Interviewer: The target is a bacterial zinc-binding protein, with this sequence: MPDEKNACACNGGVTLIFPCSGAADVGEISDRAARVMAARGQGKMFCLAGIGGNISGMIASARGADQVLVIDGCGVDCAKKTMEERGIDDYIHLRVTDLGMEKSKSPATQERIDSVAQKGKELLSN

The starting nanobody, numbered sequentially like the target, is: QVQLVETGGGLVQPGGSLRLSCTASGFTSSTKFRTWYRQAPGKQRELVAVITGRKGKTNYTDSVRGRFTISRDNTKNMVYLQMNSLKPEDTAVYYCNVNNDRSWGQGTQVTVSS

Predicted structure:
Amino acid sequence: MPDEKNACACNGGVTLIFPCSGAADVGEISDRAARVMAARGQGKMFCLAGIGGNISGMIASARGADQVLVIDGCGVDCAKKTMEERGIDDYIHLRVTDLGMEKSKSPATQERIDSVAQKGKELLSN
Amino acid sequence: QVQLVETGGGLVQPGGSLRLSCTASGFTSSTKFRTWYRQAPGKQRELVAVITGRKGKTNYTDSVRGRFTISRDNTKNMVYLQMNSLKPEDTAVYYCNVNNDRSWGQGTQVTVSS
């Protein structure tokens, strides 16, 4: 049973997922894709607001993680820029609009959410 | 801003090998993740290989697993793609990327033809 292996996101052997969770439809897709990935055991969804708010424990967790996936809805790249403002530049980045979706024209259907979650899985090593 | 230059493409027979190189500049961290993508005529750009930044874990699209190897030299900001056992379906323009930057290089053409 691997229960102990799932216990702490601050362990360097974990994958953290930071969606932008922005207000637009593509931001909702980023949020819900992260939650789908977490439910599938592909990483732990973490709080981007904690990074932006300079919460030291969350920043340390992001630096200590084995992998960090950052999901932005659109090309404003709010999540990417938030991570970089706090000196975190060792992450994998996925942008929903790079997958053929368009801001304000891509309602957050389950099909779109699953496609983004699948792309996130493809970018991760495990 | 990130500047990317892909080199190493060419014409090769099926079963042959090529090694692609990517020089990246315009950023301060050598530990960012690297990807290779490819785009065949009339198709969407597709992921080929990824190497993560911190621990260097790798992953590959199924069609190239076991034949292609991604690697990097962080001291030179270089990433490589060793392509072995090449097949006609590998024919494409190959692009590298650093940390999913919106800038792309011109790519390097790989043609596998008898």

Designer: Every structure and outcome here is a computed prediction, with no lab measurement behind it.

Interviewer: What does N99V, in the binder's CDR3, do?

Designer: It comes out behind the starting design in the prediction. The binder's N99 lies at the edge of contact with the target's K80, E84 and Y91, and with valine the binder has no reliable placement. A branched hydrocarbon may be a poor fit beside those charged and polar groups.

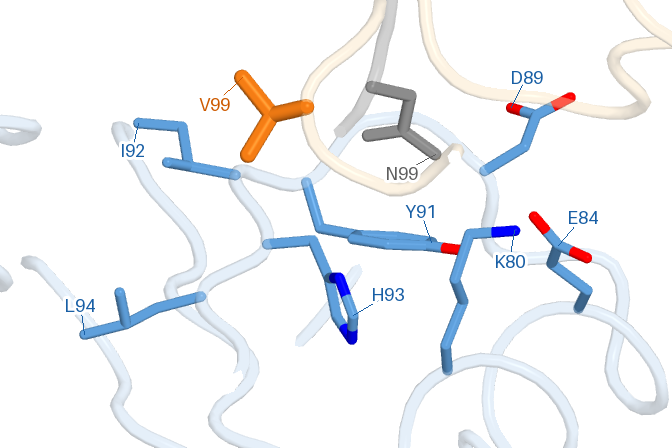
N99V near the target's K80, E84 and Y91, with the old side chain gray, the new one orange and target residues blue. The close-ups each come from a single predicted structure, whose polar contacts are dashed; the text follows the consensus of the predictions, so the two can differ.

Interviewer: And N100R, one position along?

Designer: That also falls behind. The binder's N100 rests against H93, on a target strand, and hydrogen bonds to it. The arginine version has no dependable pose, perhaps because the longer side chain cannot reproduce that close polar fit.

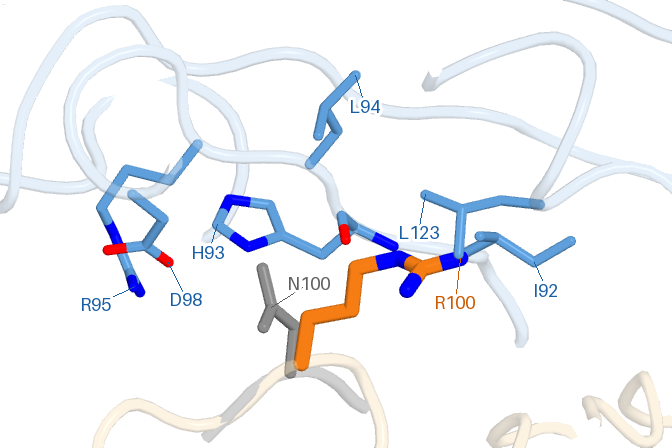
N100R with the target's H93, L94, R95 and D98.

Interviewer: How does S29N/N99K/R102T fare?

Designer: The prediction puts it behind. The binder's S29, in CDR1, has no lasting target contact, while its R102 lies against the target's G75, near the like-charged R95. Threonine removes that possible repulsion, but lysine at 99 could introduce another with the target's K80. The pose becomes uncertain, and I cannot single out a cause.

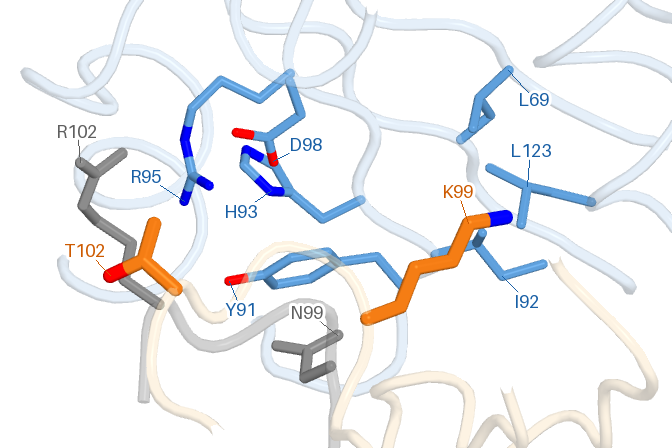
N99K and R102T with the target's Y91, H93 and R95.

Interviewer: What about N100F?

Designer: It comes out behind, so the start remains the working design. Phenylalanine could in principle stack with the target's H93, but its ring cannot supply the asparagine's hydrogen bond, and no clear binding arrangement emerges. The polar contact may matter more than extra surface.

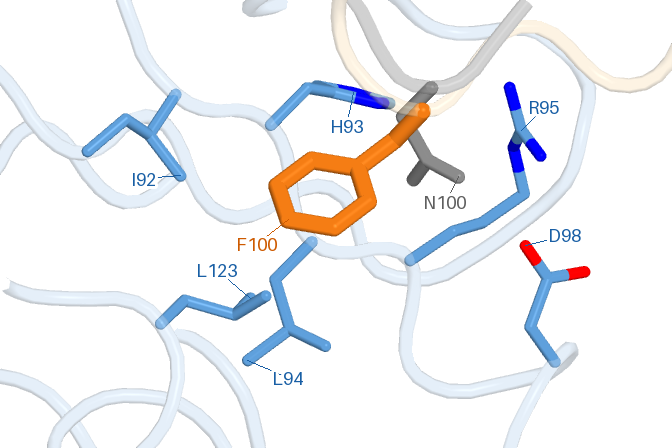
N100F with the target's I92, H93, L94 and R95.

Interviewer: What happens with K32R/K57N/N100S?

Designer: This design trails in the prediction. The binder's K32, in CDR1, forms a salt bridge with the target's E84, and its K57, in CDR2, forms one with D66. Arginine keeps the first charge, asparagine removes the second, and serine shortens the reach toward the target's H93. Any of these could explain why the pose is unsettled.

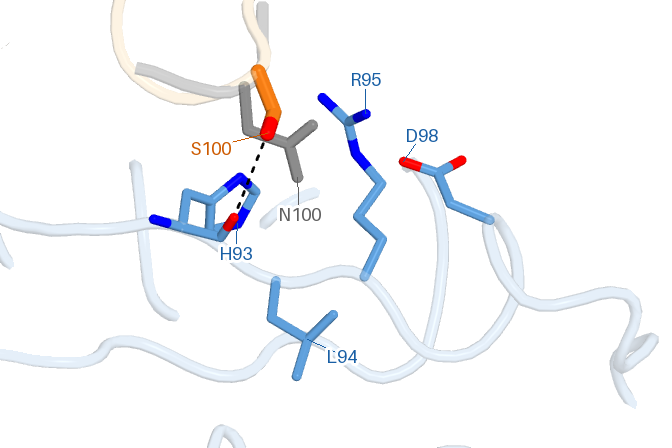
N100S with the target's H93, L94, R95 and D98.

Interviewer: Does N99S alone make a difference?

Designer: Yes, it comes out behind. Serine is small and polar, yet the binder again lacks a trustworthy placement, so hydrophobicity alone cannot account for the losses here. The length and shape of the amide may suit the space by the target's K80, E84 and Y91.

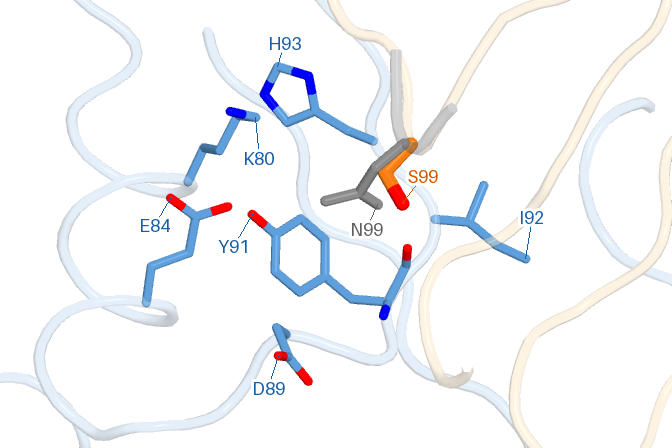
N99S with the target's K80, E84 and Y91.

Interviewer: Where does S29N/F33Y/N100H land?

Designer: Behind the working design. The binder's F33, in CDR1, sits against the target's Y91 and H93. Tyrosine adds a hydroxyl that may be hard to accommodate there, while histidine at 100 offers different hydrogen-bond geometry to H93. With no firm pose, the three effects cannot be separated.

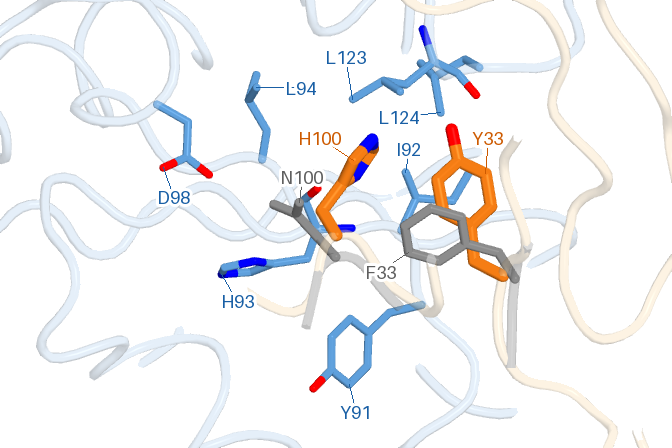
N100H and F33Y with the target's Y91, I92 and H93.

Interviewer: And an aromatic ring with N99F?

Designer: The prediction places it behind as well, with the docking left unresolved. Valine, serine and phenylalanine each lose when tried alone at this position. That suggests a need for asparagine itself, although its light contact with the target's K80, E84 and Y91 does not fully explain why.

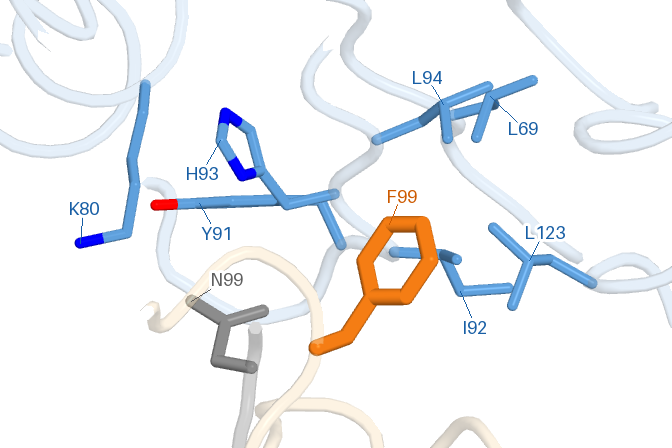
N99F with the target's K80, Y91 and H93.

Interviewer: What does G53K do in CDR2?

Designer: It comes out behind. The binder's G53 only grazes D90, in a target loop. Lysine might seem a natural partner for that aspartate, but the variant finds no convincing pose. Glycine may provide room, or a backbone shape, that the binder's loop needs.

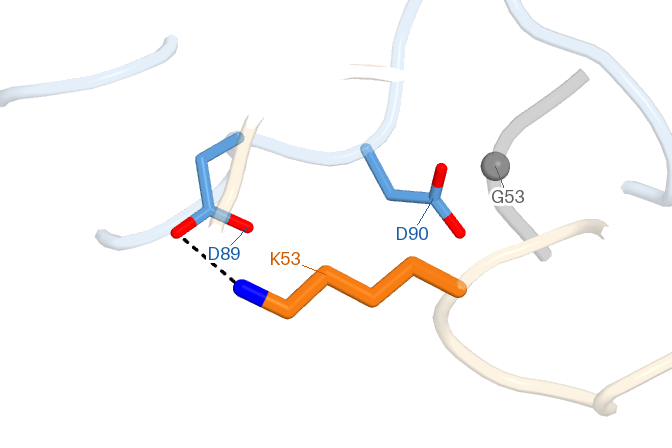
G53K with the target's D89 and D90.

Interviewer: How about K32D/F33M/N99L?

Designer: It finishes behind in the prediction, without a dependable placement. Aspartate at 32 replaces a salt bridge to the target's E84 with a likely repulsion. Methionine removes the ring that meets the target's Y91 and H93, and leucine takes away the amide at 99. Each is a plausible contributor.

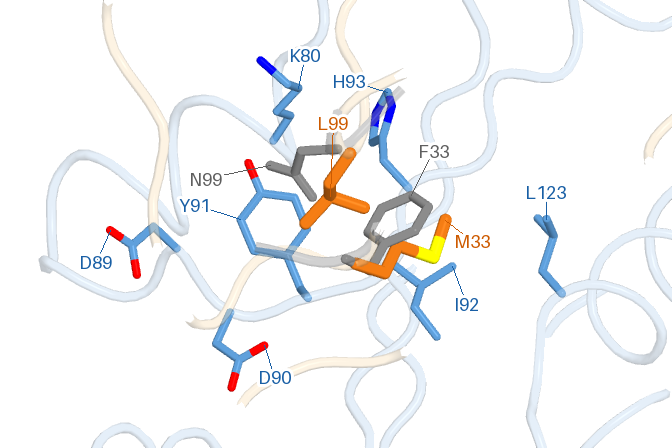
F33M and N99L with the target's K80, Y91, I92 and H93.

Interviewer: What is the outcome for N59E, in CDR2?

Designer: It falls behind too. The binder's N59 hydrogen bonds to the backbone of the target's L124, and with glutamate the pose is in doubt. Asparagine can donate a hydrogen bond to a backbone carbonyl and charged glutamate cannot. The target's nearby E122 might also repel it.

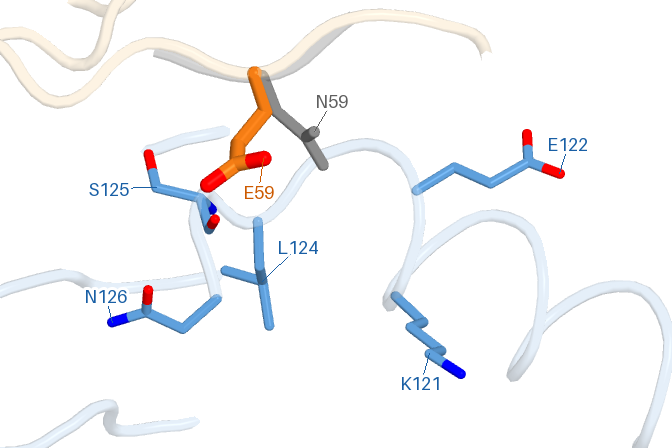
N59E with the target's K121, E122, L124 and S125.

Interviewer: And S29A, in CDR1?

Designer: It comes out far ahead in the prediction and becomes the working design. Neither serine nor alanine holds a steady contact with the target. The gains appear elsewhere: the binder's N59 now rests against the target's S125, and its R102 hydrogen bonds to the backbone of G75. An indirect effect on loop shape is possible, but the contacts at 29 offer no explanation.

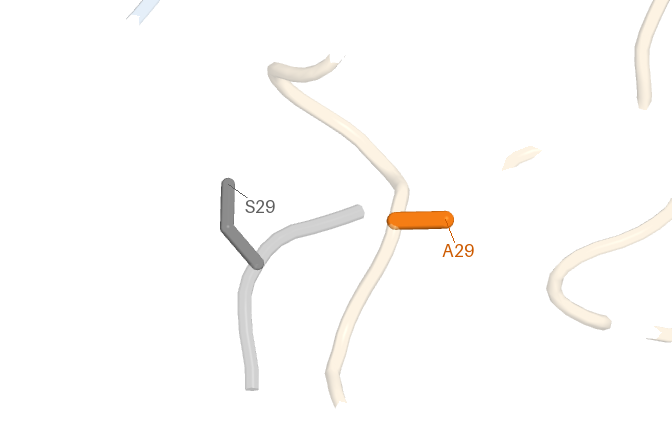
S29A, with no target residue close enough to be drawn.

Interviewer: With A29 in place, what does T31R/K32Y/R54L give?

Designer: A design that comes out far behind. In the working design, the binder's T31 hydrogen bonds to the target's D89, and K32 pairs with E84. Its R54, in CDR2, forms a salt bridge with the target's D90 and bonds to the backbone of R63. Tyrosine and leucine cannot form those salt bridges, which may be why no reliable pose survives, though the arginine at 31 could contribute.

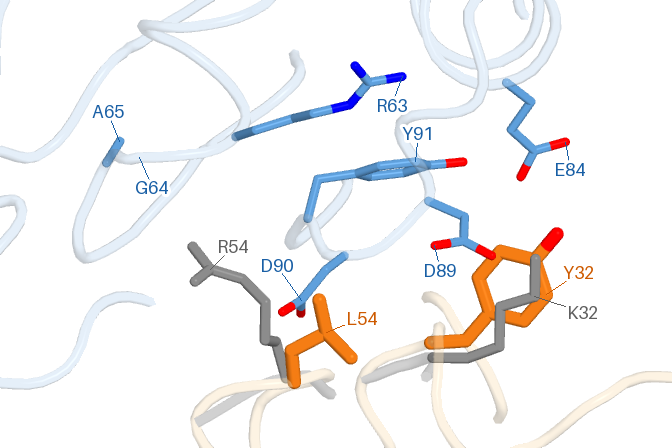
R54L and K32Y with the target's R63, E84, D89 and D90.

Interviewer: What about K55H, in CDR2?

Designer: The prediction has it behind the working design. The binder's K55 makes a salt bridge with the target's D66, whereas histidine only brushes D90. Being shorter and mostly uncharged at neutral pH, histidine is probably a poor substitute among these acidic loops.

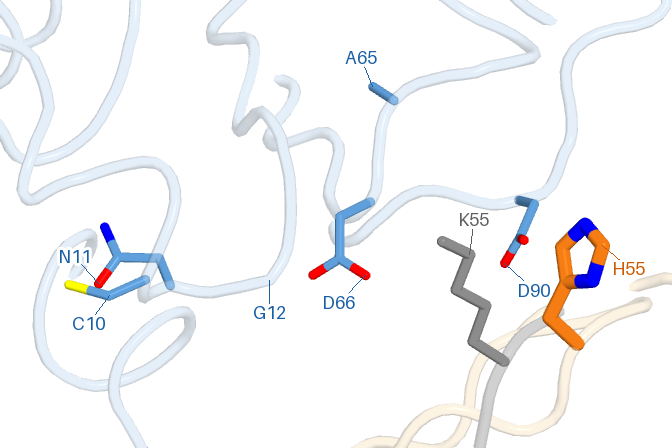
K55H with the target's A65, D66 and D90.

Interviewer: How does T31S/K57I/N100G compare?

Designer: It lands far behind, and its placement is uncertain. Serine keeps a hydroxyl that might still reach the target's D89, but isoleucine cannot keep the salt bridge to D66. The binder's N100 now bonds to both the side chain and backbone of the target's H93, and through its own backbone to R95. Glycine removes the amide and may loosen that stretch, although its share of the loss is unknown.

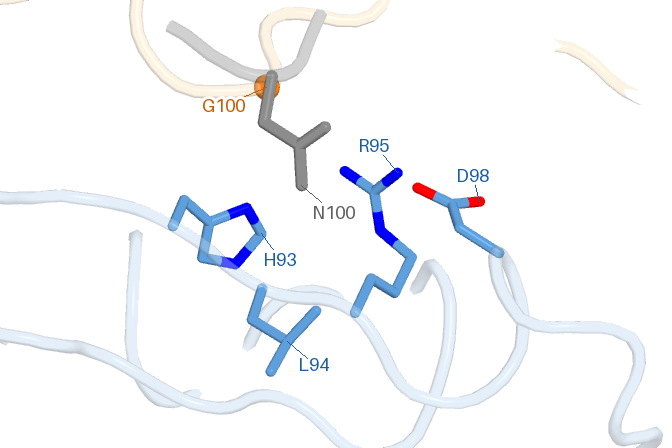
N100G with the target's H93, L94 and R95.

Interviewer: And G53K/N99E/N100H?

Designer: Far behind in the prediction, with no settled pose. In the working design, the backbone of the binder's G53 bonds to the target's D90. Its N99 bonds to the target's E84 and, through its backbone, to K80. Glutamate there would face the like charge of E84, histidine alters the fit to H93, and G53K already loses alone on the starting design.

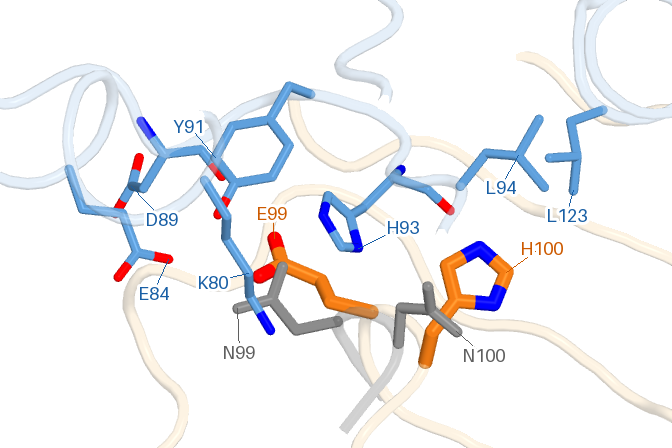
N100H and N99E with the target's K80, E84, Y91 and H93.

Interviewer: What comes of G53A/R54G/N59F, all in CDR2?

Designer: This one also comes out far behind. The binder's N59 bonds to the backbones of the target's E122 and L124, which a phenylalanine side chain cannot do. Glycine at 54 gives up the salt bridge to the target's D90, and alanine at 53 may distort the neighboring backbone. The pose is unreliable, so these remain possibilities.

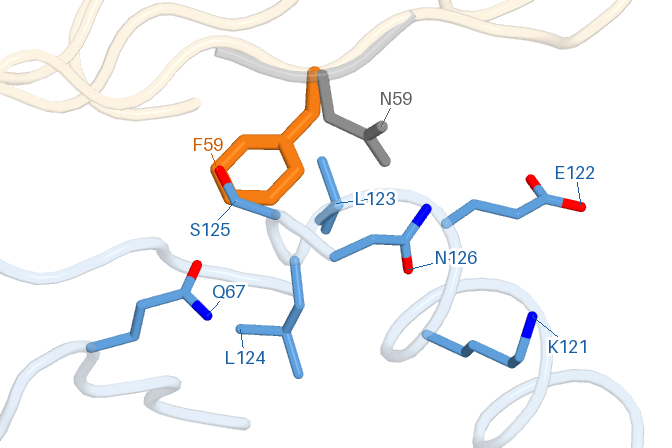
N59F with the target's E122, L124 and S125.

Interviewer: What does A29S/T31G/D101S do?

Designer: It comes out ahead in the prediction and becomes the working design. The binder's position 29 still has no steady contact. Glycine at 31 trades the hydrogen bond to the target's D89 for a faint touch on D89 and D90, and serine at 101, in CDR3, loses the aspartate's slight contact with K80.

Meanwhile CDR2 rearranges its contacts. The binder's K55 shifts its salt bridge from the target's D66 to D90 and adds a backbone hydrogen bond there. Its R54 gives up the salt bridge to D90, and K57 settles against the target's Q67. The changes may let the loops seat better, but none can be credited alone.

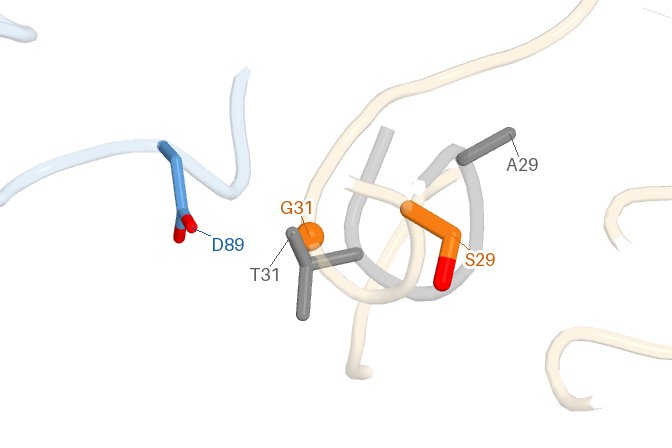
T31G and A29S with the target's D89.

Interviewer: Which design is best overall?

Designer: That one, which comes out far ahead of the start, with a moderately confident predicted interface. Position 29 is serine again, so alanine is not essential and the net change is just T31G/D101S. Its sequence is: QVQLVETGGGLVQPGGSLRLSCTASGFTSSGKFRTWYRQAPGKQRELVAVITGRKGKTNYTDSVRGRFTISRDNTKNMVYLQMNSLKPEDTAVYYCNVNNSRSWGQGTQVTVSS

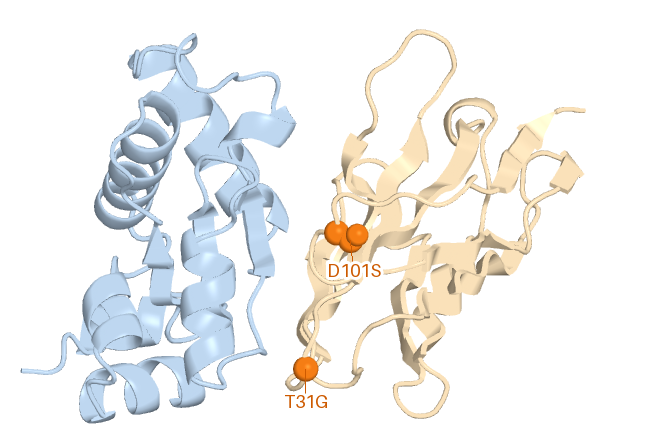
The whole final complex, with the target pale blue, the binder pale orange and side chains that differ from the start as orange spheres.

Interviewer: So what does this target want from a binder?

Designer: The predictions favor positive side chains facing its acidic residues. In the best design, the binder's K32 pairs with the target's E84, R54 with D89, K55 with D90 and K57 with D66, while glycine at 53 offers its backbone to D90.

They also favor the binder's asparagines: N59 for the target's backbone at E122 and L124, N99 for E84 and Y91, and N100 for H93. Hydrophobic contact comes from the binder's F33 against the target's I92 and H93, V50 against I92 and L123, and framework L47 against E122 and L123. Of those three, only F33 is varied, and never alone.

The things to avoid are replacing those asparagines, putting a long side chain at 53 and weakening the positive charge toward the acidic loops. The predicted gains come from small side chains at the margins, among the binder's positions 29, 31 and 101, with the main contact residues left in place.